# Nanobody edits against a Streptomyces SsgA family regulator

The target is an SsgA family sporulation/cell division regulator from Streptomyces.

Target sequence: MSVVEQYARAHVVTDSPEAEDAVPVLLRYDSEADPLSVHVNLPGLHEGPHDWEFSRDLMERGLSVPATSGGVSIWPCGRVQAVIEFHSAEGVEVMQFDSHALLRFLRRTYTAGAPVGR

Starting nanobody, numbered sequentially rather than by an antibody scheme: QVQLVESGGGLVQAGGSLRLSCAASGRTSIINTMAWFRQAPGKEREFVAAVTRGGSTEYADSVKGRFTISRDNAKNTVFLQMNSLKPEDTAVYYCAATVLPYGIGLELFYDYWGQGTQVTVSS

All structures here are modelled, and every binding outcome is a prediction drawn from them, not a measurement.

## Step 1: Y102K

With Y102K in the binder's CDR3 loop, predicted binding is improved. The starting design has no reliable placement on the target, whereas the edited one docks with K102 in a salt bridge to target D57. Trading a bulky ring for a flexible, positive side chain may help the loop settle against this helix. The edit is kept, and this design becomes the baseline.

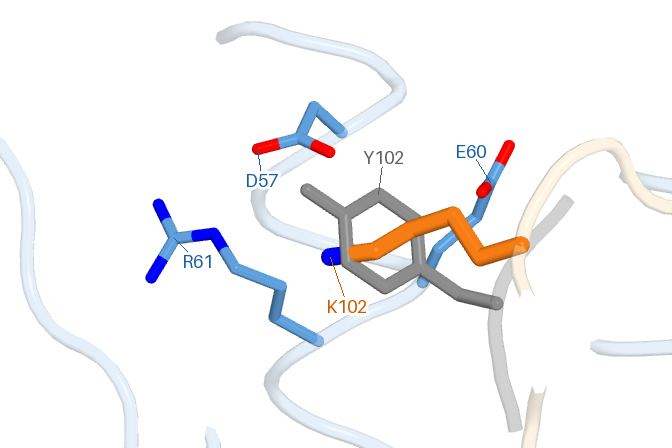
Y102K near target D57, E60 and R61, with the old side chain in gray, the new one in orange and target residues in blue. Throughout, dashed lines are the polar contacts of just the one model drawn; the description keeps to bonds found in a majority of the models.

## Step 2: L100E

L100E, also in CDR3, leaves predicted binding essentially unchanged. The leucine lies against target L106 and Y110. The glutamate keeps Y110, gives up L106 and forms a salt bridge with target R107. The binder also shifts, gaining contacts with target E60, while its V99 leaves target R107 and T111. Gains and losses appear to cancel, and the baseline keeps L100.

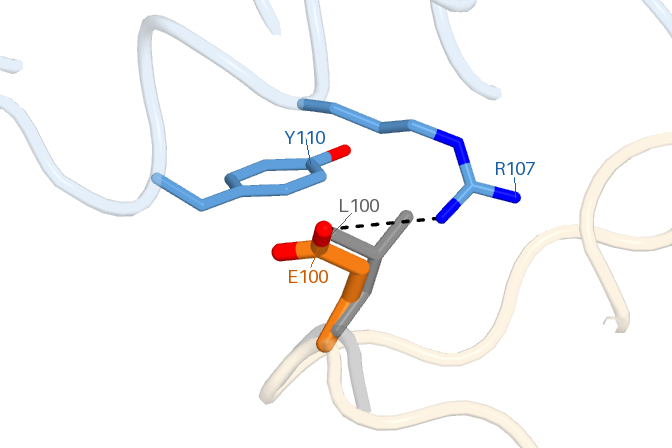
L100E beside target R107 and Y110, with the old binder laid onto the new pose.

## Step 3: V99D

Predicted binding is greatly reduced by V99D. In the baseline, this CDR3 valine rests against target R107 and T111, but with aspartate the binder finds no dependable docking position. A nearby arginine is evidently not enough to make an acid welcome, probably because the site needs a nonpolar surface and stripping water from a charge is costly. V99 stays.

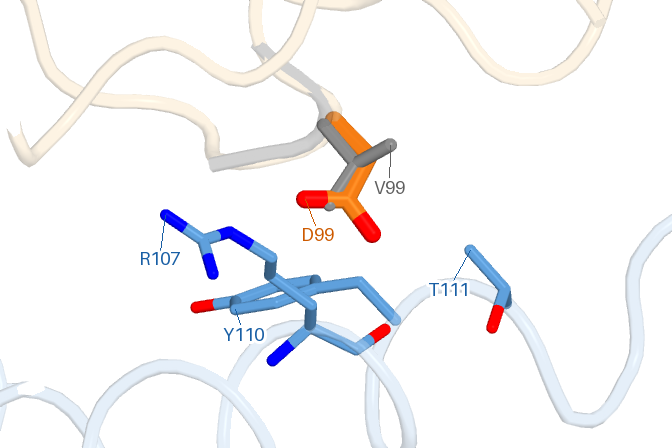
V99D laid onto the earlier design's pose, with target R107, Y110 and T111.

## Step 4: F109T

After F109T in CDR3, predicted binding is sharply reduced. The phenylalanine ring sits against target L63, S64 and L103, a largely hydrophobic patch formed by two helices. Threonine is smaller and more polar, so it likely cannot cover that surface, and the complex is no longer modelled with confidence. The edit is dropped.

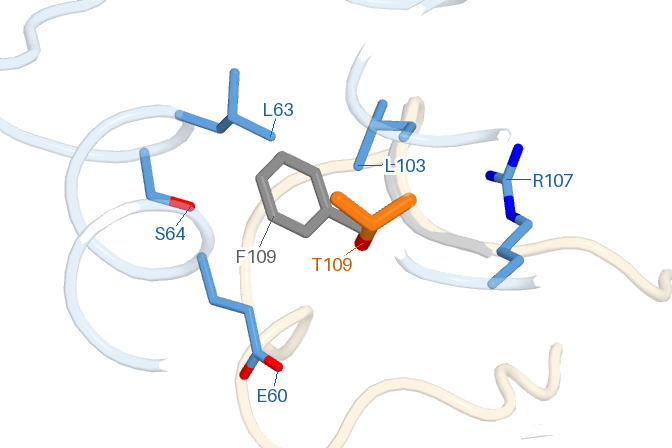
F109T among target E60, L63, S64, L103 and R107.

## Step 5: S29I, G103A and I104H

S29I in CDR1 is combined with G103A and I104H in CDR3, and predicted binding is improved. Binder I104 only grazes target S64, while H104 lies against target E60 and hydrogen-bonds to it. Binder position 29 trades contact with target R118 for a light touch on T111, and binder position 103 makes no lasting contact before or after.

Elsewhere, binder V99 reaches target Y110, L100 reaches target R107, and the K102 backbone hydrogen-bonds to target E60, although binder L106 loosens from target S64. The histidine is a plausible contributor, but its effect cannot be separated from the others. All three edits enter the baseline.

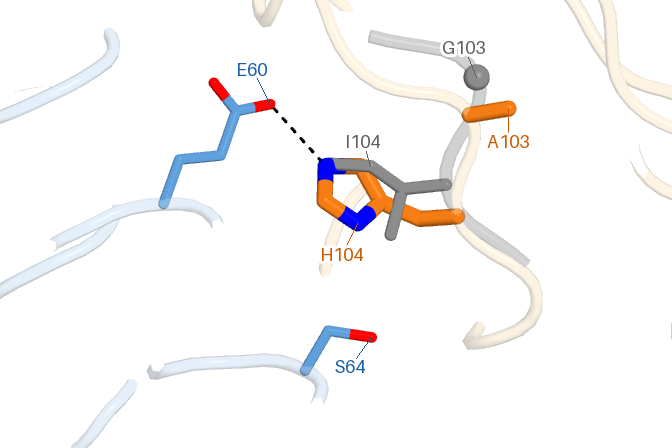
I104H and G103A with target E60 and S64.

## Step 6: F109L

F109L leaves predicted binding greatly reduced. In this baseline, F109 covers target L63, S64 and L103, and its backbone hydrogen-bonds to target R107. With leucine, no trustworthy pose emerges. Since leucine is also hydrophobic, the result suggests that the patch needs the reach or flat shape of the ring. F109 is retained.

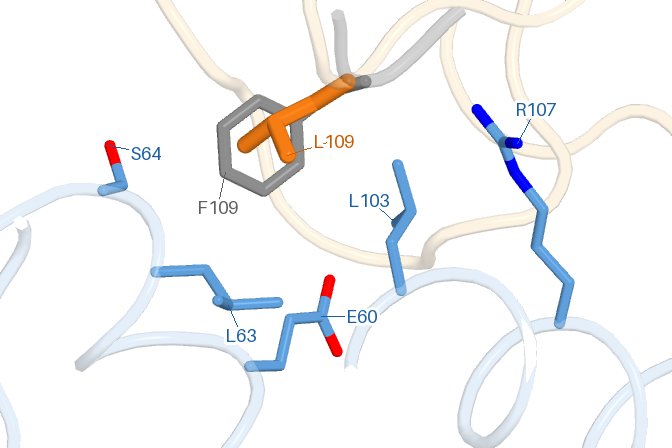
F109L with target E60, L63, S64, L103 and R107.

## Step 7: K102L

Predicted binding is improved by K102L. The lysine pairs with target D57 but also holds its positive charge close to target R61. Leucine gives up the salt bridge while keeping the contacts with target E60 and R61 and the backbone hydrogen bond to E60.

Relief from repulsion probably outweighs the lost ion pair, and leucine can lie along the nonpolar stems of these charged side chains. L102 is carried forward.

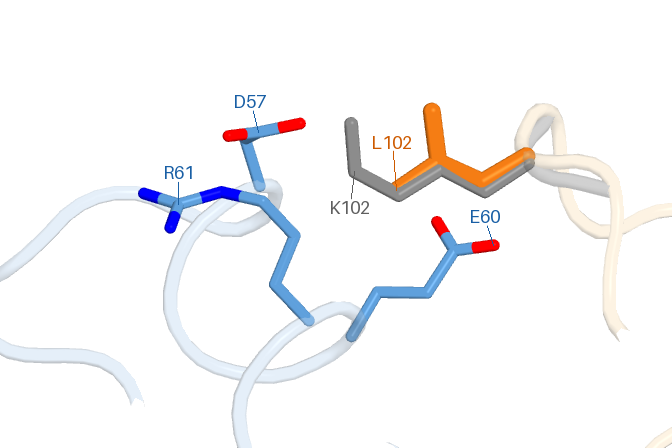
K102L next to target D57, E60 and R61.

## Step 8: P101M

With P101M in CDR3, predicted binding is reduced. The proline nestles against target E60 and Y110. Methionine keeps Y110 and gains a backbone hydrogen bond to E60, but loses the close fit against that residue. Proline also restricts the backbone, so its removal may leave the loop less well shaped for the site. The baseline keeps P101.

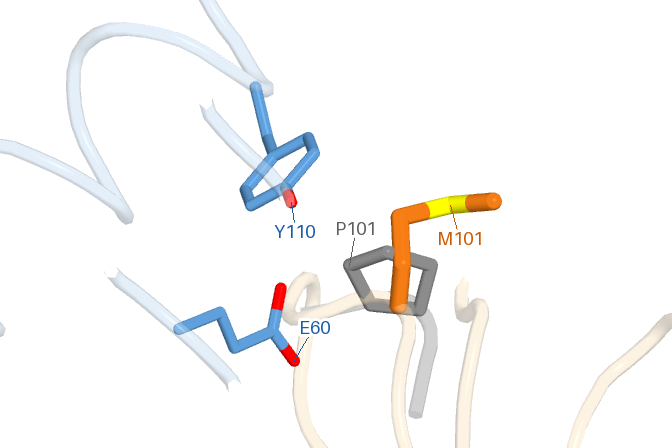
P101M with target E60 and Y110.

## Step 9: F109A

Predicted binding is reduced by F109A. Alanine preserves the backbone hydrogen bond to target R107 but loses the ring's contacts with target L63, S64 and L103. Binder L106 now meets target L63 and L103, and binder L108 meets target V80. This partial refilling of the patch may be why alanine costs less than threonine or leucine, though each is tested on a different baseline. The edit is not kept.

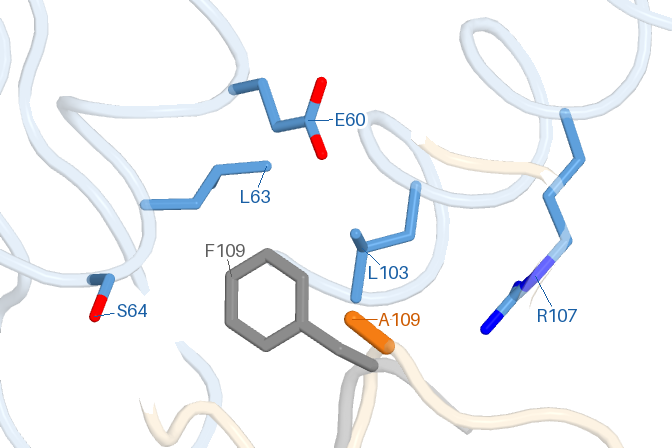
F109A and target E60, L63, S64, L103 and R107.

## Step 10: V99E

Under V99E, predicted binding is strongly reduced. The valine touches target R107, Y110 and T111, whereas glutamate holds no persistent contact, and binder L102 also loses target R61. Both acids now fare badly here despite their different lengths, which points to charge and lost nonpolar contact as the likely problem. V99 remains in the baseline.

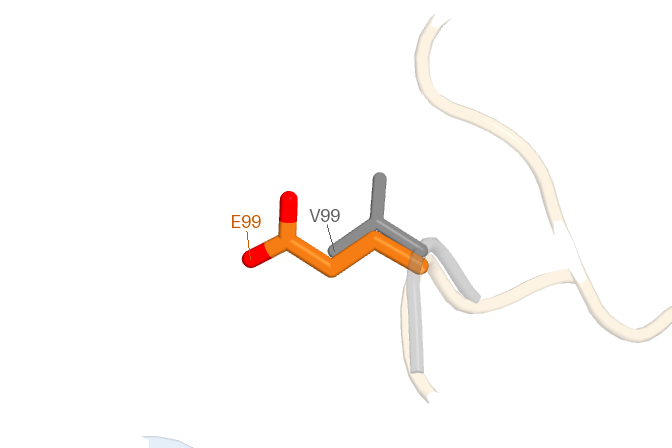
V99E with the old binder laid onto the new pose, where no target residue is close enough to be drawn.

## Step 11: L106R

L106R in the binder's CDR3 leaves predicted binding about unchanged. The leucine only brushes target S64, while arginine hydrogen-bonds to the backbone of target L63 and R79. Those bonds may merely repay the cost of ordering a long side chain and drawing it out of water. The baseline retains leucine.

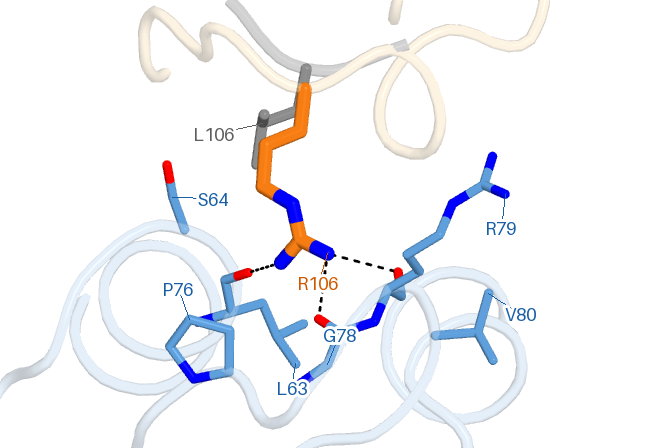
L106R near target L63, S64, P76, G78, R79 and V80.

## Step 12: L100Y

Predicted binding is greatly reduced with L100Y. The baseline leucine fits against target L106, R107 and Y110 along one helix, and the tyrosine variant cannot be placed reliably. A large, rigid ring probably does not fit the space that leucine occupies. The edit is discarded.

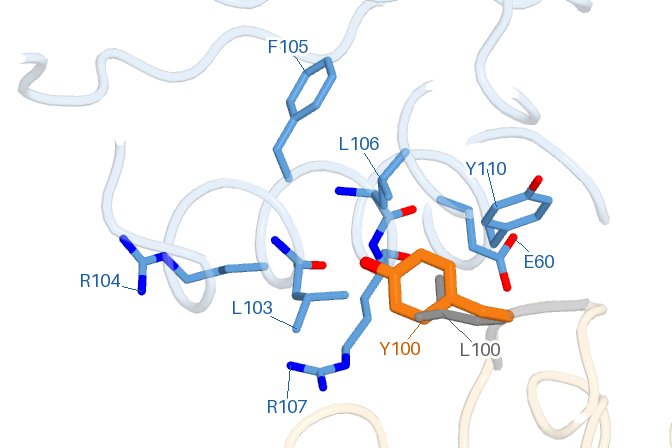
L100Y laid onto the earlier design's pose, among target residues including L103, L106, R107 and Y110.

## Step 13: T98L, L102F and L106V

When T98L, L102F and L106V are made together in CDR3, predicted binding is sharply reduced. In the baseline, binder T98 and L106 make only glancing contact with target R107 and S64 respectively, while L102 sits against target E60 and R61. The variant has no convincing pose.

Crowding by a ring at position 102 would be consistent with the starting design, which carries tyrosine there and also lacks a clear pose, but either of the other edits could be responsible. None of the three is kept.

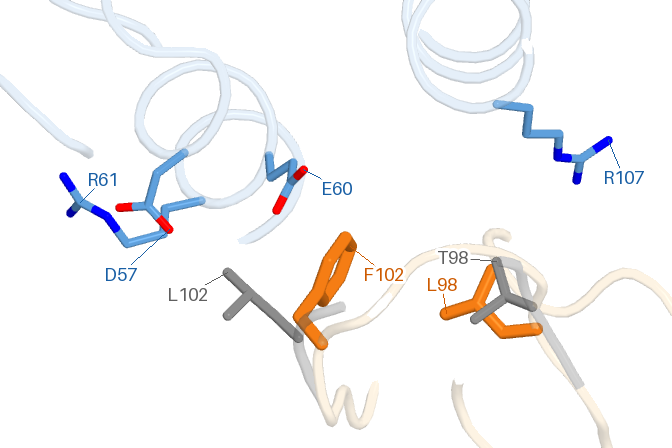
L102F and T98L with target D57, E60, R61 and R107.

## Step 14: D111E

With D111E in CDR3, predicted binding is improved. Aspartate and glutamate both lie against target R107 and form a salt bridge with it, so the contacts alone do not explain the gain. The extra methylene may let the charges meet with less strain. E111 joins the baseline.

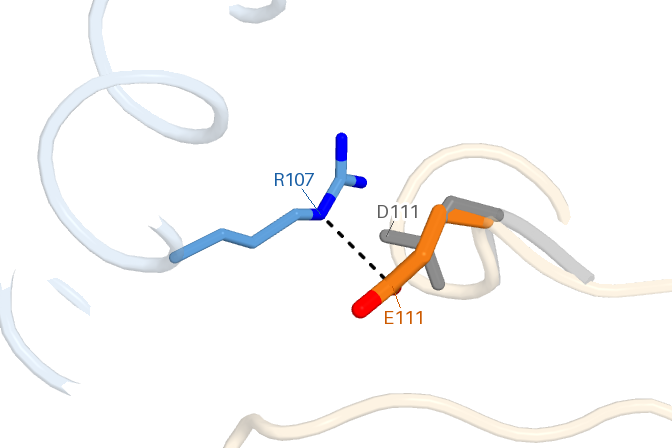
D111E beside target R107.

## Step 15: L100R

L100R leaves predicted binding greatly reduced. Leucine's fit against target L106, R107 and Y110 gives way to a complex with no settled arrangement. Arginine is long and would bring a positive charge next to target R107, so both bulk and repulsion may count against it. That reading agrees with the earlier tolerance of the smaller, negative glutamate. L100 stays.

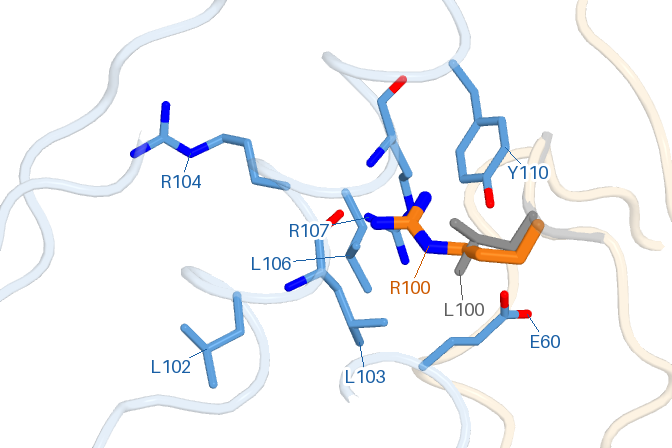
L100R laid onto the earlier design's pose, among target residues including L103, L106, R107 and Y110.

## Step 16: F109Y

Predicted binding is strongly reduced by F109Y. Tyrosine keeps the contact with target L103 and the backbone hydrogen bond to target R107, but loses target L63 and S64. The disturbance spreads: binder L102 and H104 lose their hydrogen bonds to target E60, and V99 leaves target T111.

New contacts from binder H104 to target S64 and from binder L108 to target H100 do not compensate. The added hydroxyl seems poorly accommodated in the hydrophobic patch and may displace the loop. The baseline keeps F109.

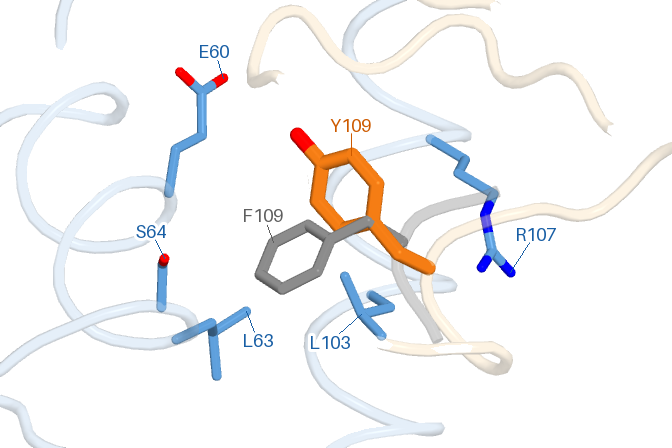
F109Y among target E60, L63, S64, L103 and R107.

## Step 17: P101S

After P101S, predicted binding is reduced. Serine stays against target Y110 and hydrogen-bonds to both it and target E60, while binder L108 gains contact with target H100. Like methionine, however, serine loses proline's snug fit against E60. The ring's shape and rigidity appear to be worth more than the added hydrogen bonds, and P101 is retained.

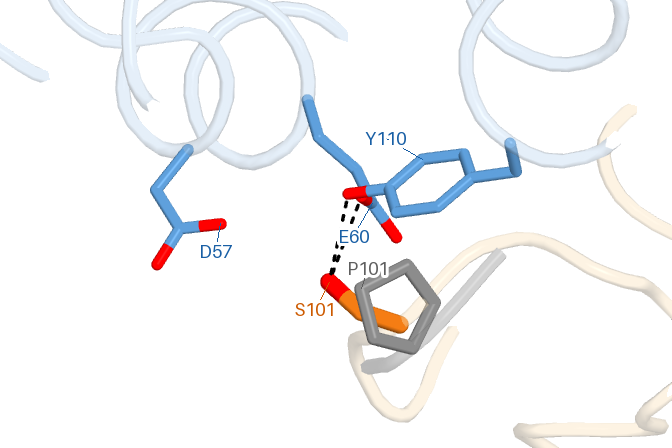
P101S with target D57, E60 and Y110.

## Final design: S29I, Y102L, G103A, I104H and D111E

The best design is the baseline set in step 14. Its predicted binding is greatly improved over the start, and its interface is modelled with confidence.

Final sequence: QVQLVESGGGLVQAGGSLRLSCAASGRTIIINTMAWFRQAPGKEREFVAAVTRGGSTEYADSVKGRFTISRDNAKNTVFLQMNSLKPEDTAVYYCAATVLPLAHGLELFYEYWGQGTQVTVSS

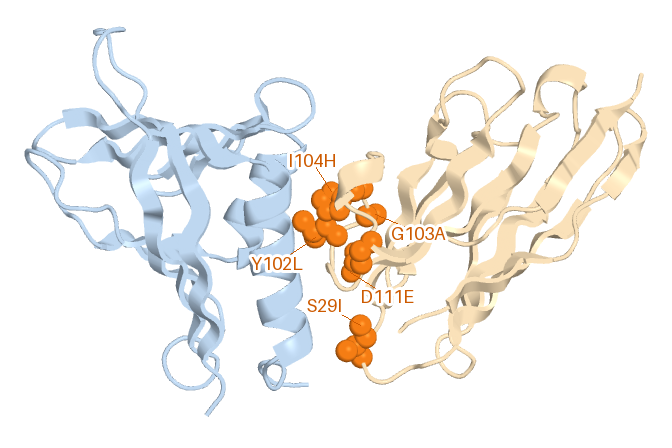
The whole final complex, with the target in pale blue, the binder in pale orange and side chains that differ from the start as orange spheres.

## What this target wants from a binder

The predictions favor an interface carried by CDR3, with closely fitted nonpolar side chains against the target's helices. Binder V99 and L100 cover the surface around target R107 and Y110, and P101 spans target E60 and Y110. At binder position 102, beside target E60 and R61, neutral leucine is preferred to lysine. The patch of target L63, S64 and L103 favors phenylalanine at binder position 109 over every replacement tried.

The favored polar contacts center on target E60 and R107. E60 hydrogen-bonds with binder H104 and the L102 backbone. R107 hydrogen-bonds with the backbone of binder L108 and F109 and pairs with an acid at binder position 111, preferably glutamate.

In the binder, the predictions argue against acids at 99, tyrosine or arginine at 100, and replacing P101 or F109. Extra hydrogen bonds or salt bridges do not by themselves improve predicted binding, as the edits at 100, 101 and 106 show, so preserving the nonpolar fit comes first.